Side-chain preferences of a minibinder against cyclic pyranopterin monophosphate synthase

The surface covered by the binder lay along a helix of bacterial cyclic pyranopterin monophosphate synthase and extended onto a neighbouring strand and nearby loops. The binder was a 64-residue miniprotein of three helices. All structures and binding outcomes described here came from a predictive model, and none was measured.

Target sequence: MSDEKTFSHINASGQATMVDVGAKAVTAREAVACGRISMQAETIALLHRNALPKGNALEISRYAGIMAAKRTGELIPLCHPLGLDFVDVQITVASAHLEIEATARCHGKTGVEMEALTAVSVAALTLYDMCKAVDKTMVIGEIRLMKKTGGKSGEFVFVE

Starting binder sequence: MTFDELKEFAERKVKNSDDLTEAANEIFNELREYMDERGYSEEERQDAMMEMLEHIVEAVHKYR

Predicted structure:
Amino acid sequence: MSDEKTFSHINASGQATMVDVGAKAVTAREAVACGRISMQAETIALLHRNALPKGNALEISRYAGIMAAKRTGELIPLCHPLGLDFVDVQITVASAHLEIEATARCHGKTGVEMEALTAVSVAALTLYDMCKAVDKTMVIGEIRLMKKTGGKSGEFVFVE
Amino acid sequence: MTFDELKEFAERKVKNSDDLTEAANEIFNELREYMDERGYSEEERQDAMMEMLEHIVEAVHKYR
């Protein structure tokens, strides 16, 4: 090491800082997540005709899920708050379960998969809460990421 | 716009909108702007968000 002027001496602190610069660009980002909640047929009939004691479970759960996605940074300890451009939660009624699908979009440096997953999860928990007086058998499950786009890794699509 | 006026805006959206997703995004985006303009702390944001959701639930019970 005859040259102590090698730039290797500044690597630990200076190079770590430089590597962080420009790591990610601000891009349009989207994520889609889904999940389901199983229910008895009687519970689904009550829910479908809006006859539950706590009111319109489908609409209330969609509002709750959309709000929760916008709060994800407050709910998931290591997740930074994001300004989401758009959040959607859709609930499809089937014979023995409800299918829940959430879409989150933003412009930012990180993906929105946690926001979409949170929206699904909170919508499912809200459905559970609103139906629990009439159904003791419900199971929330199959919460998973279906699609993400706009990151460095490109598009991901879950194939079933 | 005051917080009470924002709650009235939310109630009108719940009552009159034919697109829940659009209504919800408008309500919560307006609430975020309201809180940002006033420098709300995280605790204040949590309280305001919960109060708004409770108001939305009441409006759904009333109109939907």
């Amino acid at each position: 090491m005859s040259d102590e002027k090698t730039f290797s001496h500044i690597n630990a602190s200076g190079q770590a800082t430089m590597v962080d610069v420009g790591a990610k660009a601000v891009t349009a980002r989207e994520a889609v997540a889904c999940g389901r909640i199983s229910m008895q047929a009687e519970t689904i009939a009550l829910l479908h005709r809006n006859a539950l004691p706590k009111g319109n479970a489908l609409e209330i759960s969609r509002y709750a899920g959309i709000m929760a996605a916008k709060r994800t940074g407050e709910l998931i300890p290591l997740c930074h708050p994001l300004g989401l451009d758009f959040v959607d939660v859709q609930i499809t009624v089937a014979s023995a379960h409800l299918e829940i699908e959430a879409t989150a979009r933003c412009h930012g440096k990180t993906g929105v998969e946690m926001e979409a997953l949170t929206a699904v999860s909170v919508a499912a928990l809200t459905l559970y809460d609103m139906c629990k007086a009439v159904d003791k058998t419900m199971v929330i499950g199959e919460i998973r990421l279906m699609k993400k786009t706009g990151g460095k890794s490109g598009e991901f699509v879950f194939v079933e | 716009m005051t917080f009470d006026e924002l709650k009235e805006f939310a109630e009108r959206k719940v009552k009159n909108s034919d697109d829940l997703t659009e209504a919800a995004n408008e309500i919560f985006n307006e609430l975020r702007e309201y809180m940002d303009e006033r420098g709300y702390s995280e605790e204040e944001r949590q309280d305001a968000m919960m109060e708004m959701l409770e108001h939305i639930v009441e409006a759904v019970h009333k109109y939907r």

Each trial made one edit to the current lead, the best design up to that point, and was compared with it. The starting binder was the first lead.

Trial 1. Adding V14A to the binder was predicted to make binding much weaker. Binder V14, in helix 1, had no consistent contact with the target, and the alanine variant could not be placed reliably. Removing two methyl groups may have loosened the binder's own packing. The edit was dropped.

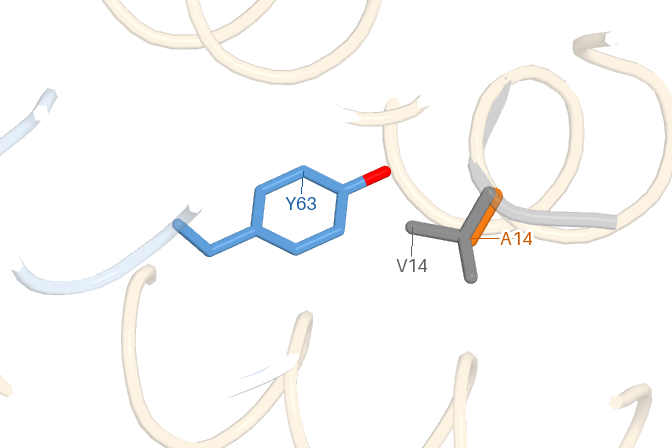
V14A overlaid on the earlier pose near target Y63, with the old side chain gray, the new one orange and target residues blue. These views use one predicted model apiece and draw its polar contacts as dashes; a bond that most other predictions lack is treated as absent in the text.

Trial 2. Where R32K was made, the binder's predicted affinity slipped. Neither arginine nor lysine at this helix 2 position engaged the target steadily, although the pose shifted. The positive charge was conserved, and the contacts did not explain the loss. Arginine was kept.

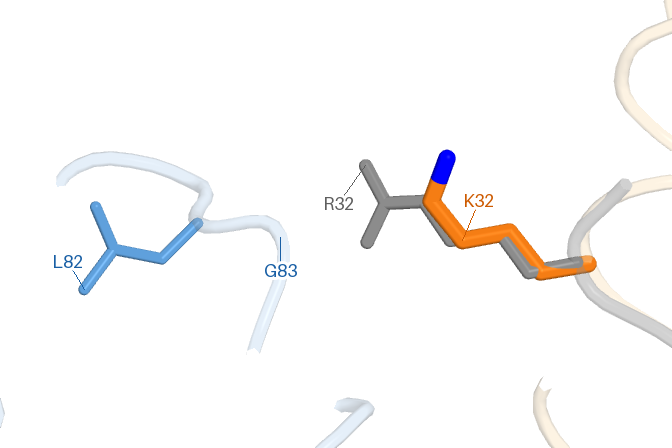
R32K shown with target L82 and G83.

Trial 3. Relative to the current lead, I27H gave a far poorer binder in the model. Binder I27, in helix 2, made no lasting target contact, and with histidine the binding mode was uncertain. A polar ring may have been a poor substitute for a hydrophobic side chain between the binder's helices. Isoleucine stayed.

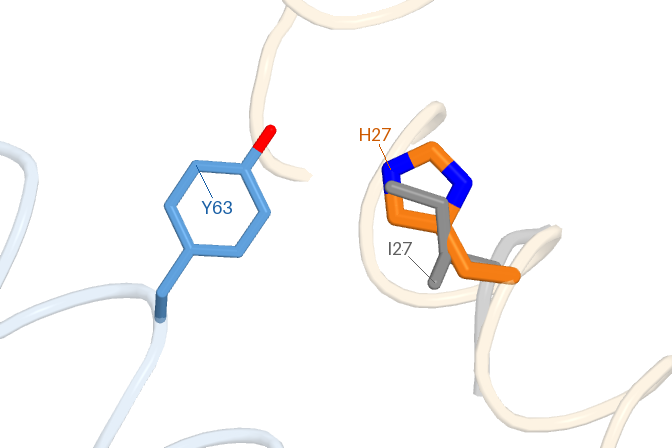
I27H shown with target Y63.

Trial 4. Introducing I27T was expected to weaken binding greatly. Like isoleucine, threonine formed no stable contact with the target. It retained the branched shape but was smaller and more polar, so both substitutions at binder position 27 suggested that the fold needed a hydrophobic residue there. The edit was discarded.

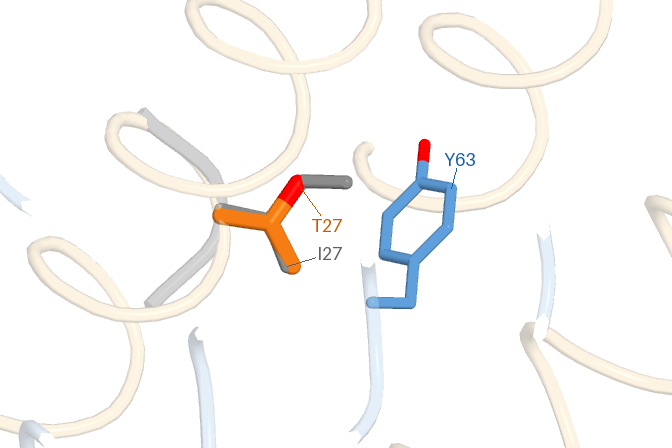
I27T shown with target Y63.

Trial 5. With L20P, computed affinity fell steeply. Binder L20, near the start of helix 2, had no regular partner on the target, and the proline variant found no dependable pose. Proline restricts the backbone and offers less hydrophobic surface than leucine, and either could have contributed. The current lead was unchanged.

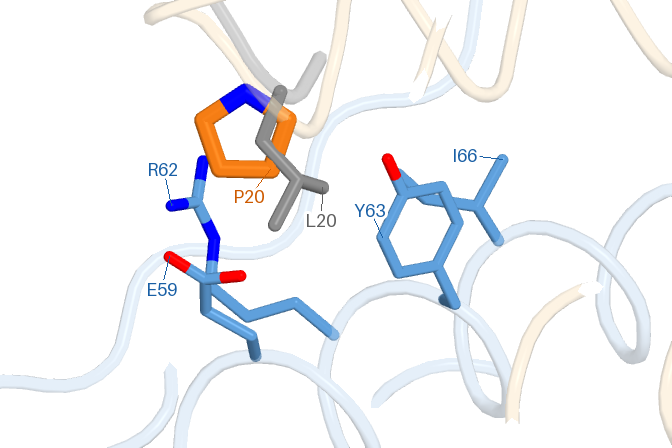
L20P overlaid on the earlier pose, with target E59, R62, Y63 and I66.

Trial 6. Compared with the current lead, T21H made a poorer predicted binder. Binder T21, in helix 2, had no persistent target contact. In a different pose, histidine lay against target D129 and M130 and hydrogen-bonded to both the side chain and backbone of D129. These new contacts brought no net benefit, and threonine was retained.

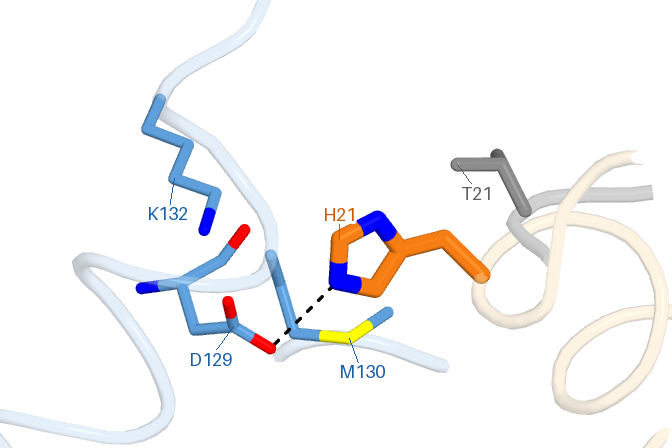
T21H with target D129, M130 and K132, the old binder overlaid on the new pose.

Trial 7. Adding I56F was predicted to make binding far weaker. Binder I56, in helix 3, did not touch the target consistently, and the phenylalanine variant had no well-defined placement. Since both residues are hydrophobic, the bulk or flat shape of the ring was a plausible cause. The edit was rejected.

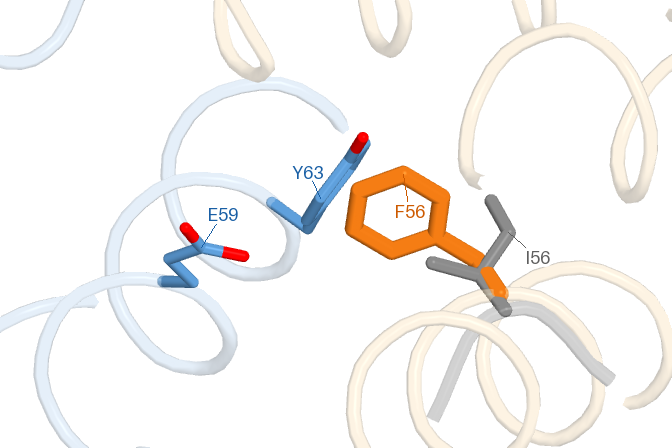
I56F overlaid on the earlier pose, with target E59 and Y63.

Trial 8. Where V60I was made, modelled affinity dropped sharply. Binder V60, late in helix 3, lacked a steady target partner, and the isoleucine variant could not be positioned with confidence. The contacts did not account for so large an effect from one added methylene group. Valine remained.

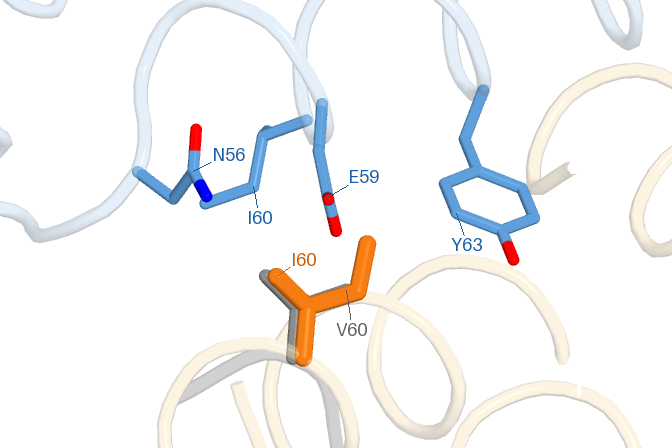
V60I overlaid on the earlier pose, with target N56, E59, I60 and Y63.

Trial 9. Relative to the current lead, N29D made a better predicted binder of the target. Binder N29, in helix 2, had held no stable contact, whereas aspartate formed a salt bridge with target K70. The pose shifted, bringing binder N25 against K70 and giving binder Q46 a hydrogen bond to target R71. A negative charge at almost unchanged size probably helped settle the binder on this basic stretch of the target helix. The N29D variant became the current lead.

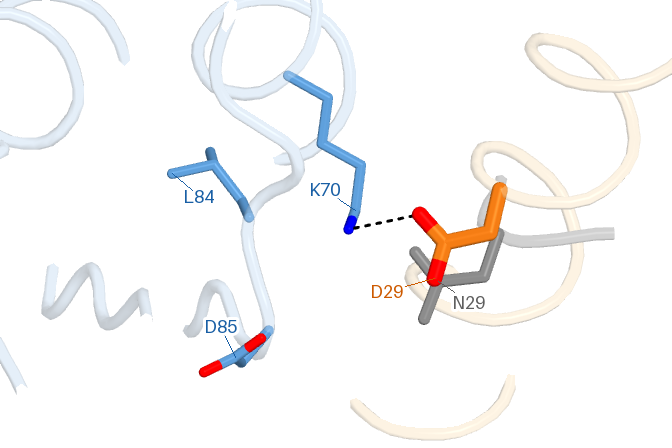
N29D shown with target K70, L84 and D85.

Trial 10. Introducing M49I was expected to make binding much weaker. Binder M49, in helix 3, had rested against target M67 and R71, while isoleucine met target M114 and L117 in a different pose. The shorter, branched side chain may have lacked the reach to maintain the original packing. The edit was not carried forward.

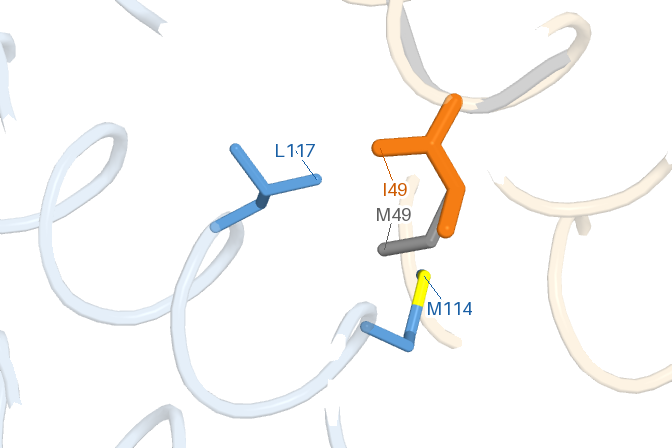
M49I with target M114 and L117, the old binder overlaid on the new pose.

Trial 11. With A24K, predicted affinity declined steeply. Binder A24, in helix 2, had tucked its methyl group against target Y63 and I66, and the lysine variant had no reliable pose. A long, charged side chain probably could not fit this close hydrophobic contact. Alanine was kept.

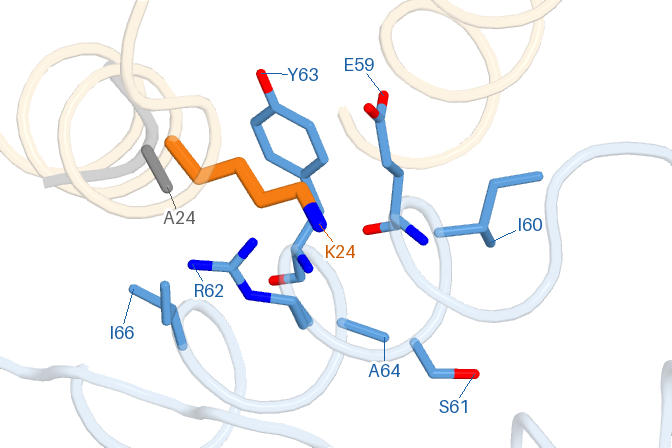
A24K overlaid on the earlier pose, with target residues including R62, Y63 and I66.

Trial 12. Against the current lead, A24W yielded a far poorer binder in the model. In place of alanine's contacts with target Y63 and I66, tryptophan lay on target T118 and V122 in another pose. Large side chains fared badly whether charged or aromatic, which pointed to limited space at binder position 24. The edit was dropped.

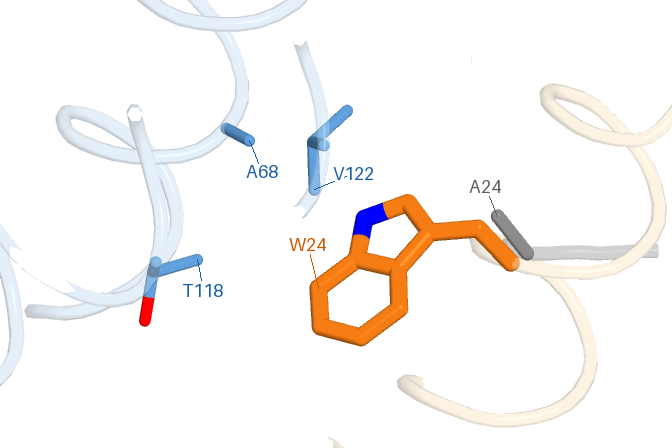
A24W with target A68, T118 and V122, the old binder overlaid on the new pose.

Trial 13. Adding T21M was predicted to weaken binding severely. In the current lead, binder T21 hydrogen-bonded to target R62 and D88 and packed against target F86 and D88. The methionine variant could not be placed dependably. Like histidine earlier, methionine was larger and lacked a hydroxyl, suggesting that this position suited a compact hydrogen-bonding residue. Threonine stayed.

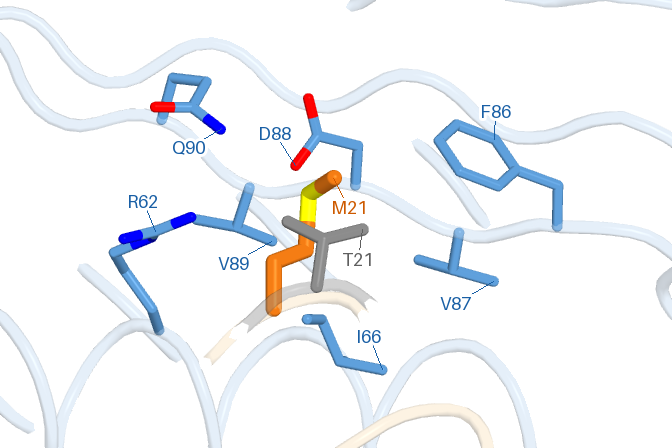
T21M overlaid on the earlier pose, with target residues including R62, F86 and D88.

Trial 14. Where V60M was made, computed affinity fell a long way. Binder V60 by then sat against target I60 and Y63, and methionine left the binding mode unresolved. Together with V60I, this suggested that hydrophobicity was insufficient and that valine's small size mattered. The current lead was retained.

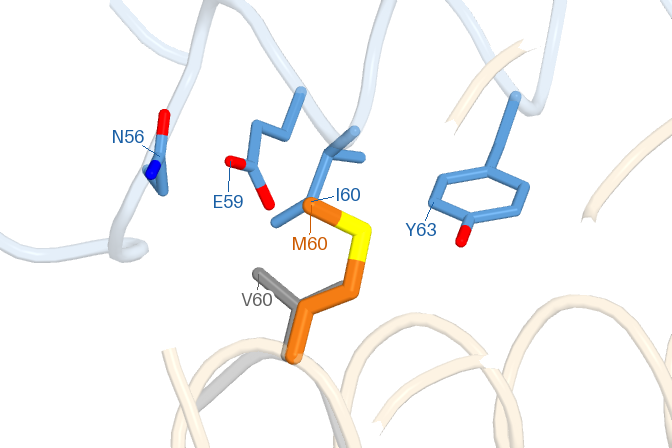
V60M overlaid on the earlier pose, with target N56, E59, I60 and Y63.

Trial 15. Relative to the current lead, V14I made a poorer predicted binder. Binder V14 had packed against target Y63, but isoleucine only grazed that residue. The pose shifted, and binder M49 lost its contact with target M67. With the smaller alanine also disfavored, valine appeared to be the best fit of the three, and it was kept.

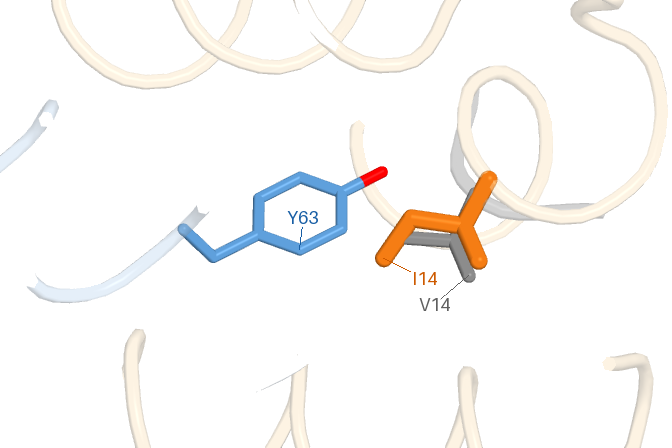
V14I shown with target Y63.

Trial 16. Introducing Q46R was expected to make binding weaker. Binder Q46, in helix 3, had hydrogen-bonded to target R71, whereas arginine placed a second positive charge beside it. Binder N25 also lost its packing against target V87. Repulsion between the arginines was a likely cause, and the edit was discarded.

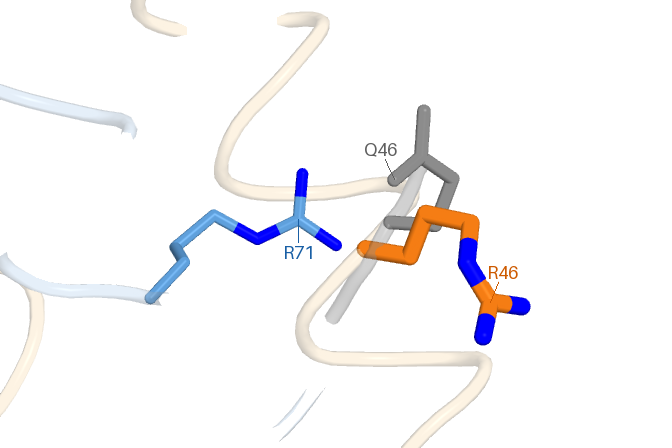
Q46R shown with target R71.

Trial 17. With M49Y, the binder's predicted affinity climbed. Tyrosine in helix 3 lay against target M67 and R71, as methionine had. Elsewhere, binder F28 lost contact with target I66, and binder Q46 lost its hydrogen bond to R71. The contacts alone did not explain the gain, though an aromatic ring may have offered a broader face to the target's methionine and arginine. The edit was carried forward.

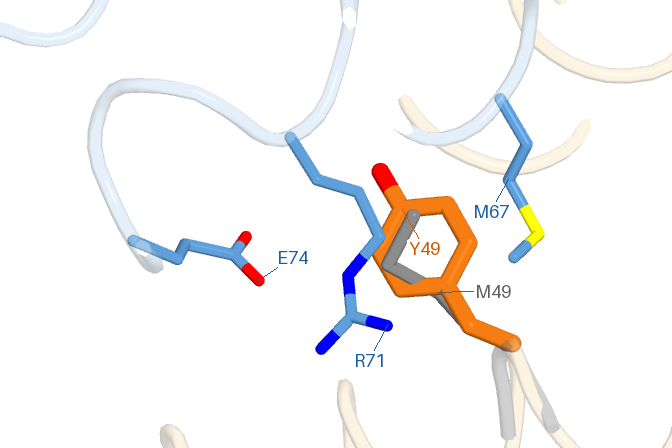
M49Y shown with target M67, R71 and E74.

The best design overall combined N29D and M49Y and was predicted to bind far better than the starting binder, with a confidently modelled interface.

Final binder sequence: MTFDELKEFAERKVKNSDDLTEAANEIFDELREYMDERGYSEEERQDAYMEMLEHIVEAVHKYR

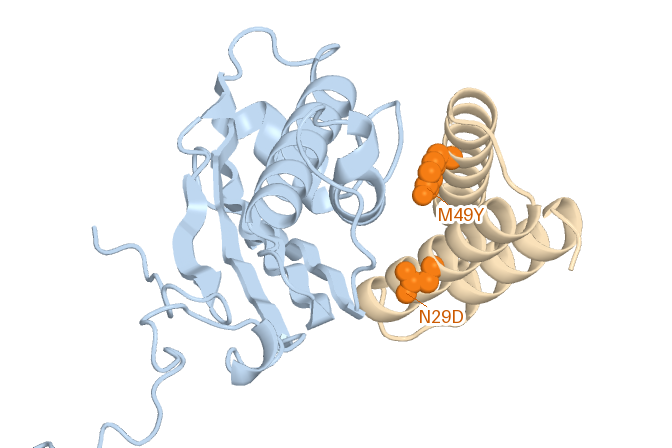
The whole final complex, with the target pale blue, the binder pale orange and the side chains changed by N29D and M49Y as orange spheres.

The predictions favored a binder that laid helices 2 and 3 over the hydrophobic face of the target helix. Binder L20, A24, I56 and V60 gathered around target Y63, with A24 also meeting target I66. Binder V57 and V60 covered target I60, while binder F28, Y49 and L53 covered target M67.

Polar contacts bordered this patch. Target K70 formed a salt bridge with binder D29, a hydrogen bond with binder N25 and, through its backbone, another with binder R32. Binder N25 also hydrogen-bonded to the backbone of target V87, binder T21 linked target R62 and D88, and binder R64 paired with target E59. Binder positions 25, 28, 53, 57 and 64 were never varied, so their roles rested on the modelled structure alone.

Among the binder residues tried, the predictions favored an acidic side chain at 29, tyrosine at 49, threonine at 21, alanine at 24 and arginine at 32. They also favored closely sized aliphatic residues: valine at 14 and 60, leucine at 20, and isoleucine at 27 and 56. They argued against added bulk at 21, 24, 56 or 60, polar residues at 27, proline at 20, isoleucine at 49 and a positive charge facing target R71.